# Tuning a helical minibinder against a Knr4/Smi1-like protein

The starting design was an 80-residue minibinder that laid one long helix across its target, a Knr4/Smi1-like domain-containing protein from Planctomycetaceae, while a second helix touched one end of the site. All structures and outcomes here were computed rather than measured, so every effect on binding is a prediction.

Target sequence, possibly one domain of the full protein: MDYVEALLELAPPTDVPATSLTPLDFVEVEIKLQTTIPKDYQRILEAYRSGAFDKYLWLFSPFSKNQNVNLFEHLAIENELLEESFETELCDIVLWPAPEGLIPWAGTVNGDRIYWRTINHKTQVLVRETRSLNFQIFPLSISEFLVNALIEKIDVNCFPCDLPEDPFFQYESYD

Starting design: DRRRRRDSDRSEEIRLQLFLFRLTLLLRRFFLYKIILEQYEAFNRNNRDGDREVREAFEARIDRIREKLREIARELIELI

Backbone model:
Amino acid sequence: MDYVEALLELAPPTDVPATSLTPLDFVEVEIKLQTTIPKDYQRILEAYRSGAFDKYLWLFSPFSKNQNVNLFEHLAIENELLEESFETELCDIVLWPAPEGLIPWAGTVNGDRIYWRTINHKTQVLVRETRSLNFQIFPLSISEFLVNALIEKIDVNCFPCDLPEDPFFQYESYD
Amino acid sequence: DRRRRRDSDRSEEIRLQLFLFRLTLLLRRFFLYKIILEQYEAFNRNNRDGDREVREAFEARIDRIREKLREIARELIELI
């Protein structure tokens, strides 16, 4: 199943982005991130840029000019926090820039954080509740996680039941 | 004009949502650092007779976390 196409059907973007993203834009991000970006996340960024699903699940972007939703800003914040935690020393959580390190790509209005990591060339999604340093791990791609979370096919512990079925809320025009 | 009014309403909504998201981010960071700090302080209280090198490392971490909390508090005050 093509979960990016399923996502586009489920929650169509509300505006067409003013500029296109190019392969060079992604190469520059991958250099700074020191790893490849999952292909489905690239396709999601091309279609949605920065915005929120159901006005609940905020998509981060490495291209956003707003620091509150910029992927690199959250990477720095989350790395700093996780470095200070006892729990990262007691589990197999690895921090960026290590190859299997966590990279935050989304968050919720409640402050939960959502990461990807790559283990054995496969993407996993991890969710951390805003008031916890424990992780829920999903052996899913980013696009599969998004579709299944939005249609409530998977049980994400910190997500409320009955998410509002609001249109995708874009904040690309925010400066 | 109906289009201009709709665009203005959307801009105001975007500003509100990003403000609330930033406020939640700062509060979340503050709360989590408070939890971590309390864990380290409890560890040091319970291990006064423990390895000196370990205790000193935790004390350095406690000081670093307190400074981070002050930094976040200043950011919260400036936001409000």
């Amino acid at each position: 199943m093509d979960y990016v196409e399923a996502l586009l059907e489920l929650a169509p973007p509300t505006d067409v982005p003013a500029t296109s993203l190019t392969p060079l834009d992604f190469v520059e991000v991958e250099i700074k991130l020191q790893t490849t970006i999952p292909k489905d996340y690239q396709r999601i960024l091309e279609a949605y840029r920065s915005g929120a699903f159901d006005k609940y699940l905020w998509l981060f972007s490495p291209f956003s000019k707003n620091q509150n939703v910029n992927l690199f800003e959250h990477l720095a914040i989350e790395n700093e926090l996780l470095e200070e935690s006892f729990e990262t020393e007691l589990c197999d959580i690895v921090l960026w820039p290590a190859p299997e390190g966590l990279i935050p790509w989304a968050g919720t209005v409640n402050g939960d954080r959502i990461y990807w990591r790559t283990i054995n060339h496969k993407t996993q999604v991890l969710v951390r509740e805003t008031r916890s340093l424990n992780f829920q791990i999903f052996p899913l791609s980013i696009s599969e996680f998004l579709v299944n979370a939005l249609i409530e096919k998977i049980d994400v512990n910190c997500f409320p039941c009955d998410l509002p079925e609001d249109p995708f809320f874009q904040y690309e025009s925010y400066d | 004009d109906r289009r201009r009014r709709r665009d203005s309403d959307r801009s105001e909504e975007i500003r509100l949502q990003l403000f609330l998201f930033r406020l939640t981010l700062l509060l979340r960071r503050f709360f989590l650092y408070k939890i971590i700090l309390e864990q380290y302080e409890a560890f040091n209280r319970n291990n006064r007779d423990g390895d000196r090198e370990v205790r000193e490392a935790f004390e350095a971490r406690i000081d670093r976390i307190r400074e981070k909390l002050r930094e976040i508090a200043r950011e919260l005050i400036e936001l409000i």

Near the beginning of the first helix, binder residues Ile14, Gln17, Leu18 and Phe21 covered an aromatic patch that included the target's Trp58, Phe60, Phe169 and Tyr171. In the middle, binder Arg28 entered a polar pocket lined by target Glu78, Gly111, Arg113, Arg128 and Thr130. Farther along, binder Leu32, Tyr33, Ile36 and Tyr40 followed the target from Leu81 to Phe86. The second helix supplied Arg61, Arg64 and Lys68, which formed salt bridges with an acidic edge at target Glu80 and Glu84.

A script chose the changes, and each trial was built on the running best, initially the starting design.

## The aromatic patch and the acidic edge

Trial 1 made the changes Phe21Tyr and Arg22Lys. Binder Phe21 had rested against target Trp58, Phe60, Asn68 and Val69, while Arg22 had touched Asn68. The variant ranked about level with the starting design and was not kept. The tyrosine exchanged target Val69 for Val109 but held its other neighbours, and the lysine still reached Asn68. Preserving the aromatic ring and the positive charge probably left the interface much as it had been.

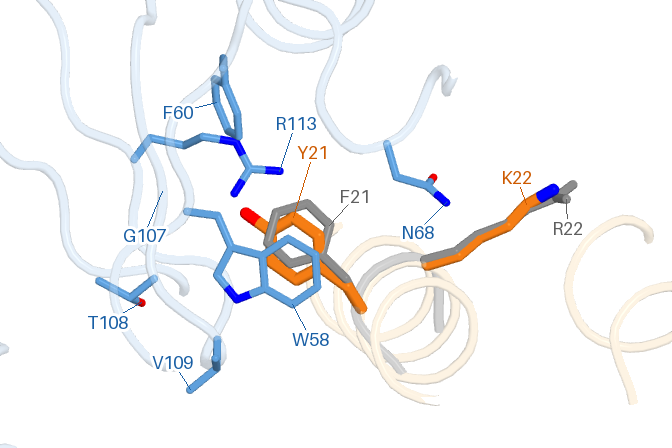
Phe21Tyr and Arg22Lys, with old side chains in gray, new ones in orange and target residues, including Trp58, Phe60, Asn68 and Val109, in blue. Here and below, any dashes link polar atoms that lie close in one sampled model; only those that persist from model to model count as bonds in the text.

Trial 2 combined Tyr40Phe with Arg61Ile. Binder Tyr40 had lain against target Phe86 and hydrogen-bonded to the backbone of Glu84. Arg61 had bonded to the backbone of target Glu83 and paired with the charge of Glu84. Computed binding went down sharply, and the binder could no longer be placed reliably. Neither new side chain can form hydrogen bonds, so lost polar anchoring was a plausible cause, though the two effects could not be separated.

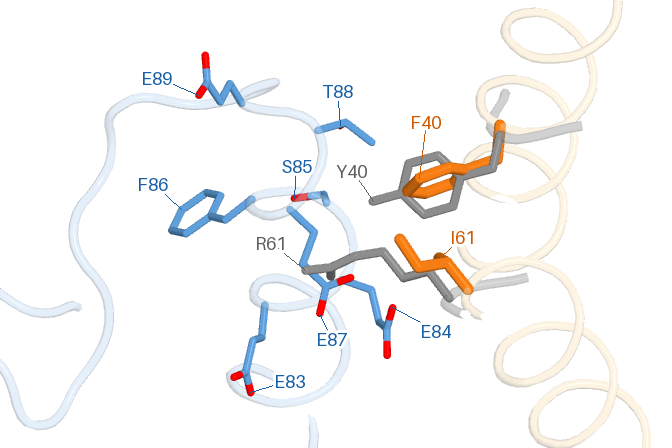
Tyr40Phe and Arg61Ile beside target Glu83, Glu84 and Phe86.

In trial 3, Phe21His accompanied Arg61Tyr, altering both the ring that sat on target Trp58 and Phe60 and the arginine that held Glu83 and Glu84. This design ranked far lower than the running best. Its position on the target was too uncertain for contacts to be read. Histidine is smaller and more polar than phenylalanine, and tyrosine lacks arginine's charge, so either end of the interface could have suffered.

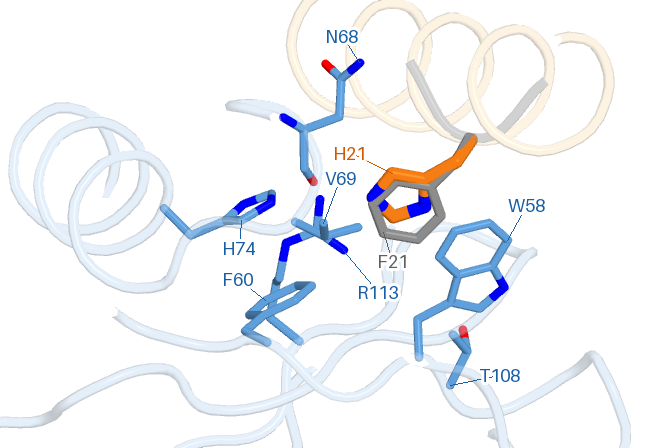
Phe21His, with the variant laid onto the earlier design's pose, near target Trp58, Phe60 and Val69.

## Around target Leu81 and along the first helix

Trial 4 paired Leu32Phe with Arg61Tyr. Binder Leu32 had nestled against target Leu81 and Leu133, and Arg61 had bridged to Glu84. The pair was predicted to bind much more weakly, and no trustworthy arrangement emerged. The larger ring may have crowded the target. However, every variant that replaced Arg61 had fallen steeply, so losing that arginine was also a possible explanation.

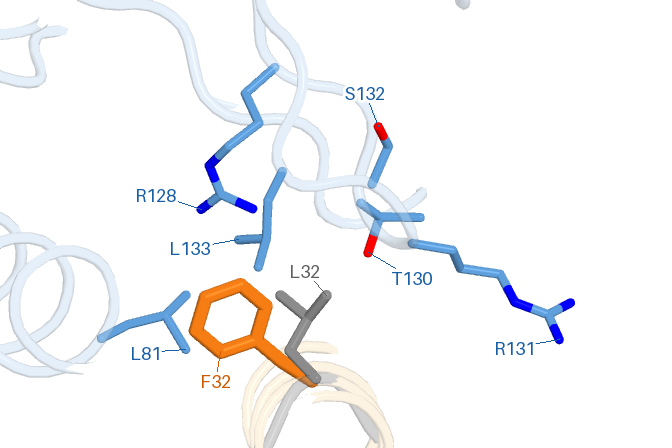
Leu32Phe, superimposed on the earlier design's pose, with target Leu81, Arg128 and Leu133.

Trial 5 introduced Ile36Trp and Arg64Ala. Binder Ile36 had touched target Glu84 and Leu133, and Arg64 had formed a salt bridge with that same glutamate. The result ranked far below the running best, without a dependable model of the complex. Tryptophan may have been too bulky for the space, while alanine removed a positive charge facing the acidic edge.

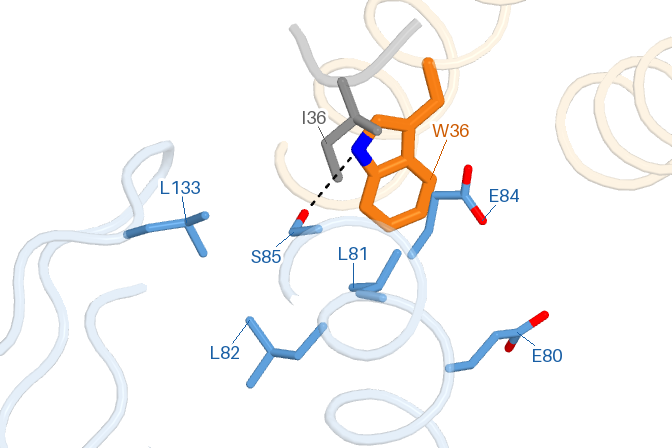
Ile36Trp among target Leu81, Glu84, Ser85 and Leu133.

Leu18Ile and Ile36Gln made up trial 6. Binder Leu18 had contacted target Trp58 and Asn66, while Ile36 had sat against Glu84 and Leu133. Computed binding dropped steeply, leaving the binder's placement unresolved. Isoleucine branches closer to the backbone than leucine and may have fitted the aromatic patch poorly. Glutamine, meanwhile, put a polar amide where a hydrocarbon side chain had been.

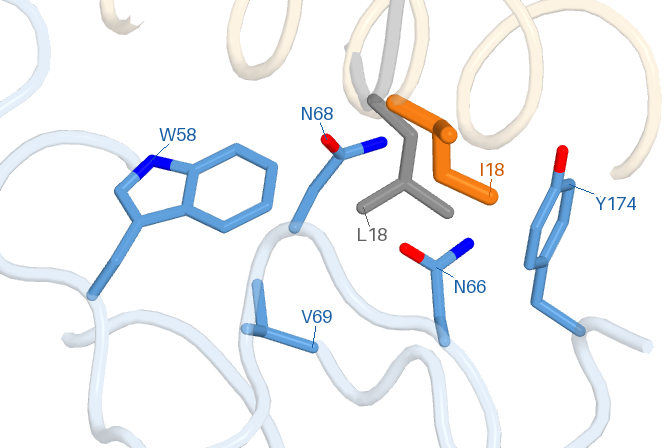
Leu18Ile, overlaid on the earlier design's pose, near target Trp58, Asn66 and Val69.

Trial 7 brought together Glu13Arg and Leu32Val. Binder Glu13 had formed a salt bridge with target Lys55 and touched Phe169, and Leu32 had met target Leu81 and Leu133. The variant was predicted to bind far worse, with no clear way of docking. Reversing the charge could have turned attraction to Lys55 into repulsion. Valine is also less favourable in a helix than leucine, but its share of the loss was unknown.

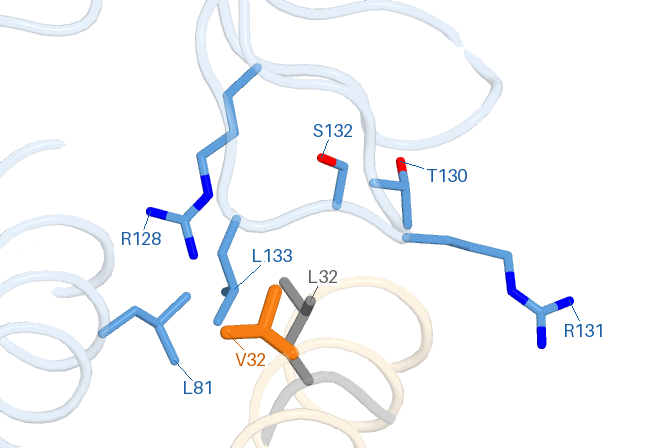
Leu32Val facing target Leu81, Arg131 and Leu133.

Trial 8 changed adjacent binder residues through Leu32Tyr and Tyr33His. Both had leaned on target Leu81, and Leu32 had also reached Leu133. The design ranked much lower, and its contacts could not be assigned with confidence. Like phenylalanine, tyrosine at position 32 may have needed more room than was available, although the histidine could also have contributed.

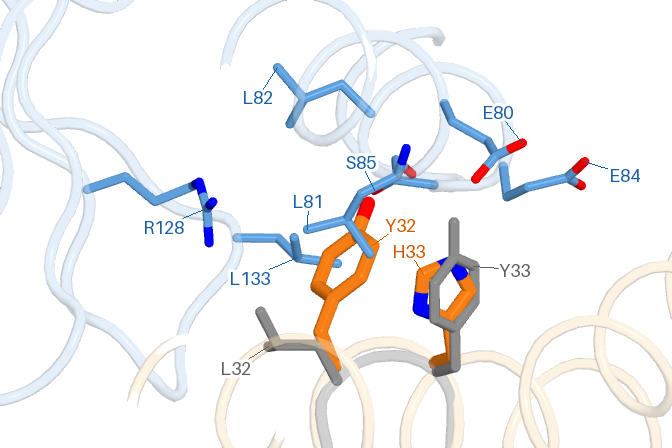
Leu32Tyr and Tyr33His, placed in the earlier design's pose, around target Leu81, Glu84 and Leu133.

Trial 9 joined Phe21Tyr to Ile36Arg. The phenylalanine had covered target Trp58 and Phe60, and the isoleucine had touched Glu84 and Leu133. Computed binding went down by a large margin, and no reliable pose was found. Phe21Tyr had been tolerated alongside Arg22Lys, so suspicion fell mainly on Ile36Arg. Together with the tryptophan and glutamine variants, this suggested that position 36 suited a compact hydrophobic residue, despite the nearby acid. The starting design remained the running best.

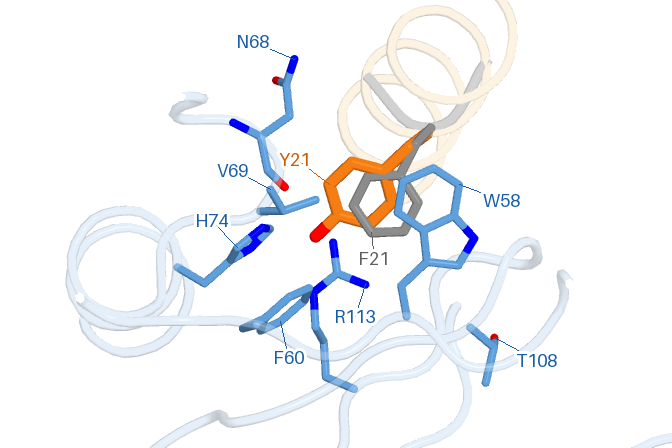
Phe21Tyr, mapped onto the earlier design's pose, beside target Trp58, Phe60 and Asn68.

## The central polar pocket

Trial 10 made the changes Leu25Thr and Arg28His. Binder Leu25 had touched target His74. Arg28 had formed a salt bridge with target Glu78 and a hydrogen bond to the Gly111 backbone, but it had also lain close to the positive charges of target Arg113 and Arg128. The variant was predicted to bind far more tightly and became the running best, carrying both changes forward.

Thr25 now hydrogen-bonded to target Arg113. His28 sat against target Gly111 and bonded to Thr130, Arg131 and the backbone of Asn110. Histidine is shorter than arginine and usually neutral, so it probably eased repulsion while still offering polar atoms, and threonine gave a target arginine a partner. Either change could have supplied most of the gain. The likely lesson was that a salt bridge must be weighed against all the charges around it.

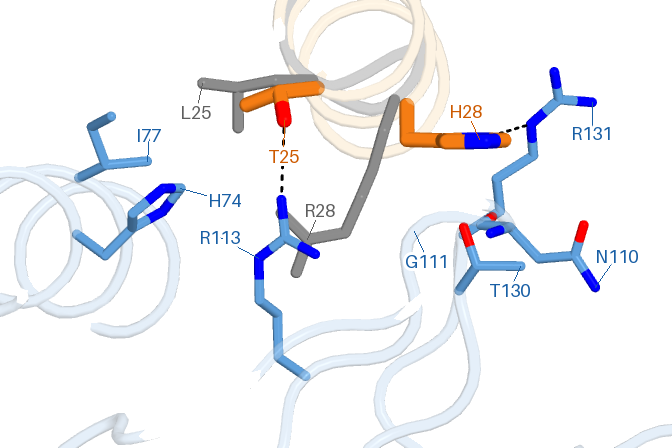
Arg28His and Leu25Thr with target His74, Asn110, Arg113, Thr130 and Arg131.

## The flanks of the pocket

Trial 11 tested Arg10Asn with Tyr33His. In the new running best, binder Arg10 had hydrogen-bonded to target Thr14 and paired with Asp15. Tyr33 had touched target Leu81 and Glu84 and bonded to the Leu81 backbone. The variant ranked lower and was set aside. Asn10 only grazed target Gln170, while His33 stayed on Leu81 but moved its hydrogen bond to Glu84. Binder Arg64 also lost its salt bridge to Glu84, so reduced charge pairing at both ends may have outweighed the new bond.

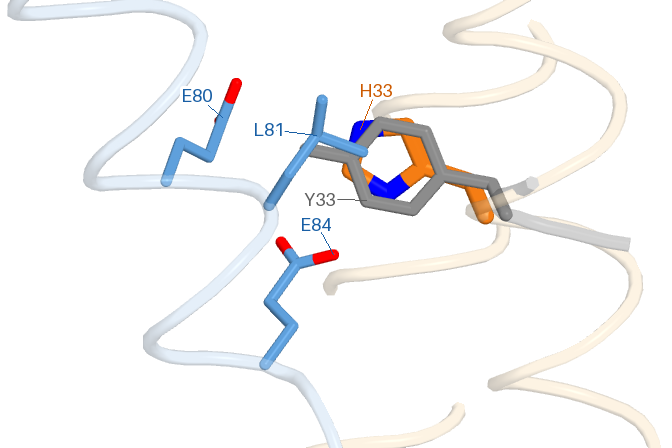
Tyr33His next to target Glu80, Leu81 and Glu84.

In trial 12, the changes were Leu18Gln and Phe31Arg. Binder Leu18 had been seated among target Trp58, Asn66, Val69 and Tyr171, and Phe31 had lain along target Arg131. Computed binding fell far below that of the running best. Gln18 retained only Tyr171, Arg31 found no lasting partner, and binder His28 and Leu32 both lost touch with Arg131. The glutamine probably weakened hydrophobic packing, while the new arginine may have repelled the target's own.

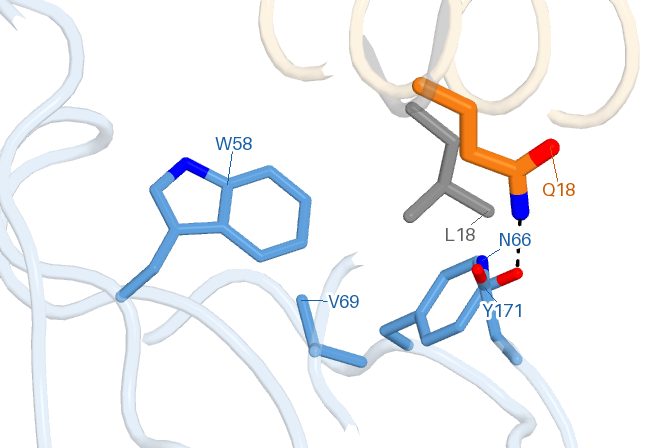
Leu18Gln amid target Trp58, Asn66, Val69 and Tyr171.

Trial 13 combined Ile14Leu and Gln17Phe. Binder Ile14 had contacted target Phe169 and Tyr171, and Gln17 had lain across Trp58 and Phe169. This design was predicted to bind worse. Both replacements kept those neighbours, and Phe17 added target Lys55, so the local contacts did not explain the decline. Elsewhere, binder Phe21, Tyr40 and Phe43 lost contact with target Val69, Glu84 and Phe86, respectively, perhaps because the helix had shifted.

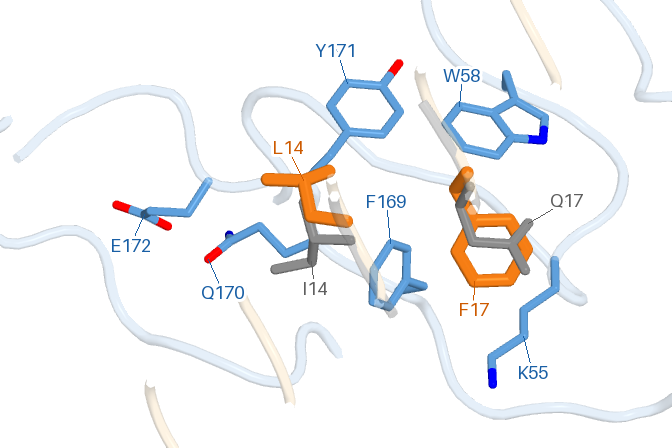
Gln17Phe and Ile14Leu against target Lys55, Trp58, Phe169 and Tyr171.

## The middle of the helix and its amino end

Trial 14 introduced Arg29Leu and Leu32Gly. Binder Arg29 had touched target Ile77, while Leu32 had met target Leu81, Arg131 and Ser132. Computed binding went up, and both changes entered the running best.

Leu29 covered target Ile77 and Leu81, a good chemical match for a hydrophobic side chain, whereas Gly32 merely brushed Leu81. Binder His28 gave up its bonds to target Asn110 and Arg131 and gained bonds to Glu78 and the Gly111 backbone. Glycine usually destabilizes a helix, but here the freed space may have let the histidine settle differently while Leu29 took over the packing. Neither change was tested alone.

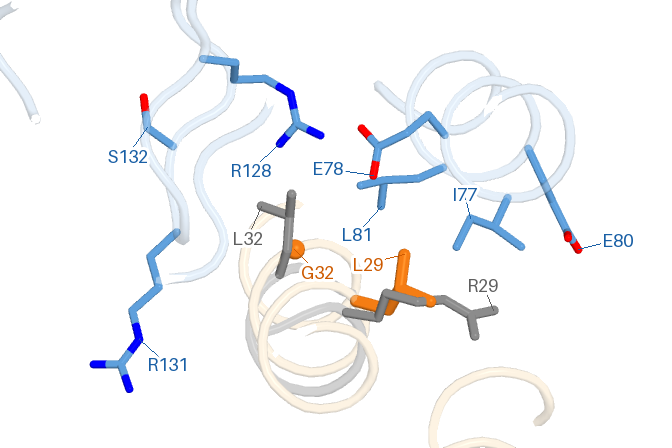
Leu32Gly and Arg29Leu near target Ile77, Glu78, Leu81 and Arg131.

Trial 15 made the changes Arg2Val and Arg10Gln. Binder Arg2 had lacked any persistent target contact, and Arg10 had, in this running best, bonded to the backbone of target Gln170. Predicted binding was essentially unchanged, so the running best stayed. Neither new residue engaged the target steadily, which suggested that this peripheral hydrogen bond had contributed little.

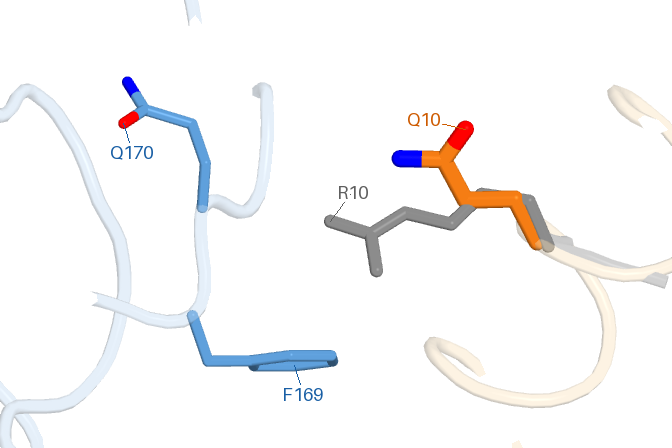
Arg10Gln beside target Phe169 and Gln170.

Trial 16 paired Gln17Val with His28Tyr. Binder Gln17 had rested on target Trp58 and Phe169. His28 had hydrogen-bonded to target Glu78, Arg128, Thr130 and the Gly111 backbone. The variant ranked far lower. Val17 kept the same aromatic neighbours. Tyr28 touched more of the pocket and still bonded to Glu78 and Arg128, but lacked the bonds to Thr130 and Gly111. The larger ring may have fitted the polar network poorly, and valine may have weakened the helix.

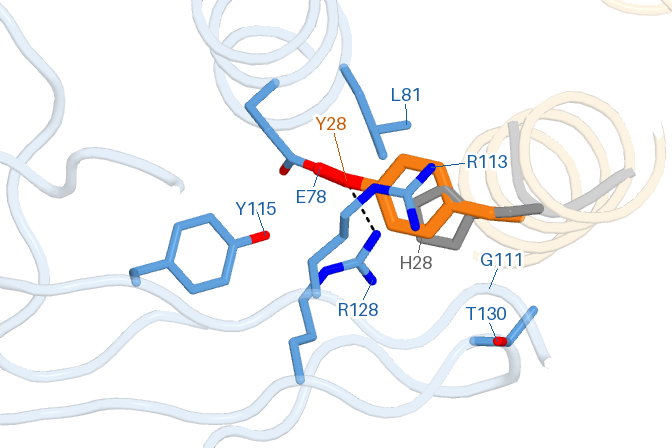
His28Tyr surrounded by target Glu78, Gly111, Arg113, Arg128 and Thr130.

## The whole interface

The best design overall came from trial 14 and carried Leu25Thr, Arg28His, Arg29Leu and Leu32Gly. It was predicted to bind far better than the starting design, and its interface was modelled with confidence.

Final design: DRRRRRDSDRSEEIRLQLFLFRLTTLLHLFFGYKIILEQYEAFNRNNRDGDREVREAFEARIDRIREKLREIARELIELI

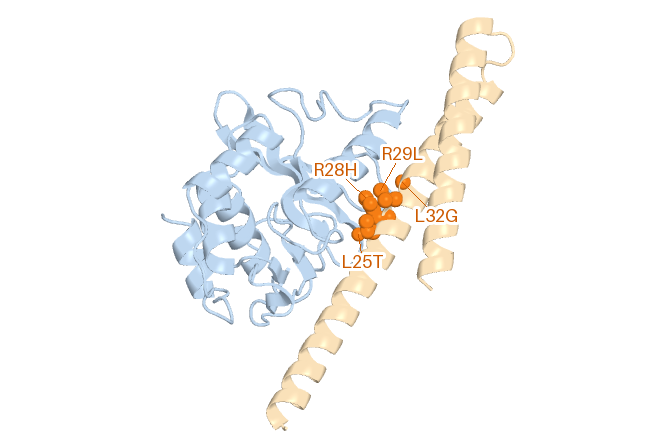
The final complex, with the target in pale blue, the binder in pale orange and side chains that differ from the start as orange spheres.

Because changes came in pairs, preferences at single positions remained inferences. At the central pocket, the predictions favored modestly sized, neutral hydrogen-bonding residues: binder Thr25 facing target Arg113, and His28 among target Glu78, Gly111, Arg128 and Thr130. Beside them, they favored hydrophobic Leu29 over target Ile77 and Leu81, together with minimal bulk at binder position 32.

On the flanks, the predictions favored keeping binder Ile14, Gln17, Leu18 and an aromatic residue at 21 on the aromatic patch, Phe31 against target Arg131, and compact Ile36 by target Leu133. Binder Tyr33 and Tyr40 offered both packing and hydrogen bonds to the target backbone. Complementary charges completed the site, with binder Glu13 at target Lys55 and binder Arg64 and Lys68 at the acidic edge. Binder Arg61 also seemed prudent to retain, although it was not among the final contacts.

The predictions argued against arginine or tyrosine at binder position 28, aromatic rings at 32, bulky or polar residues at 36, a polar residue at 18, and positive charges at 13 or 31, where the target already presented its own.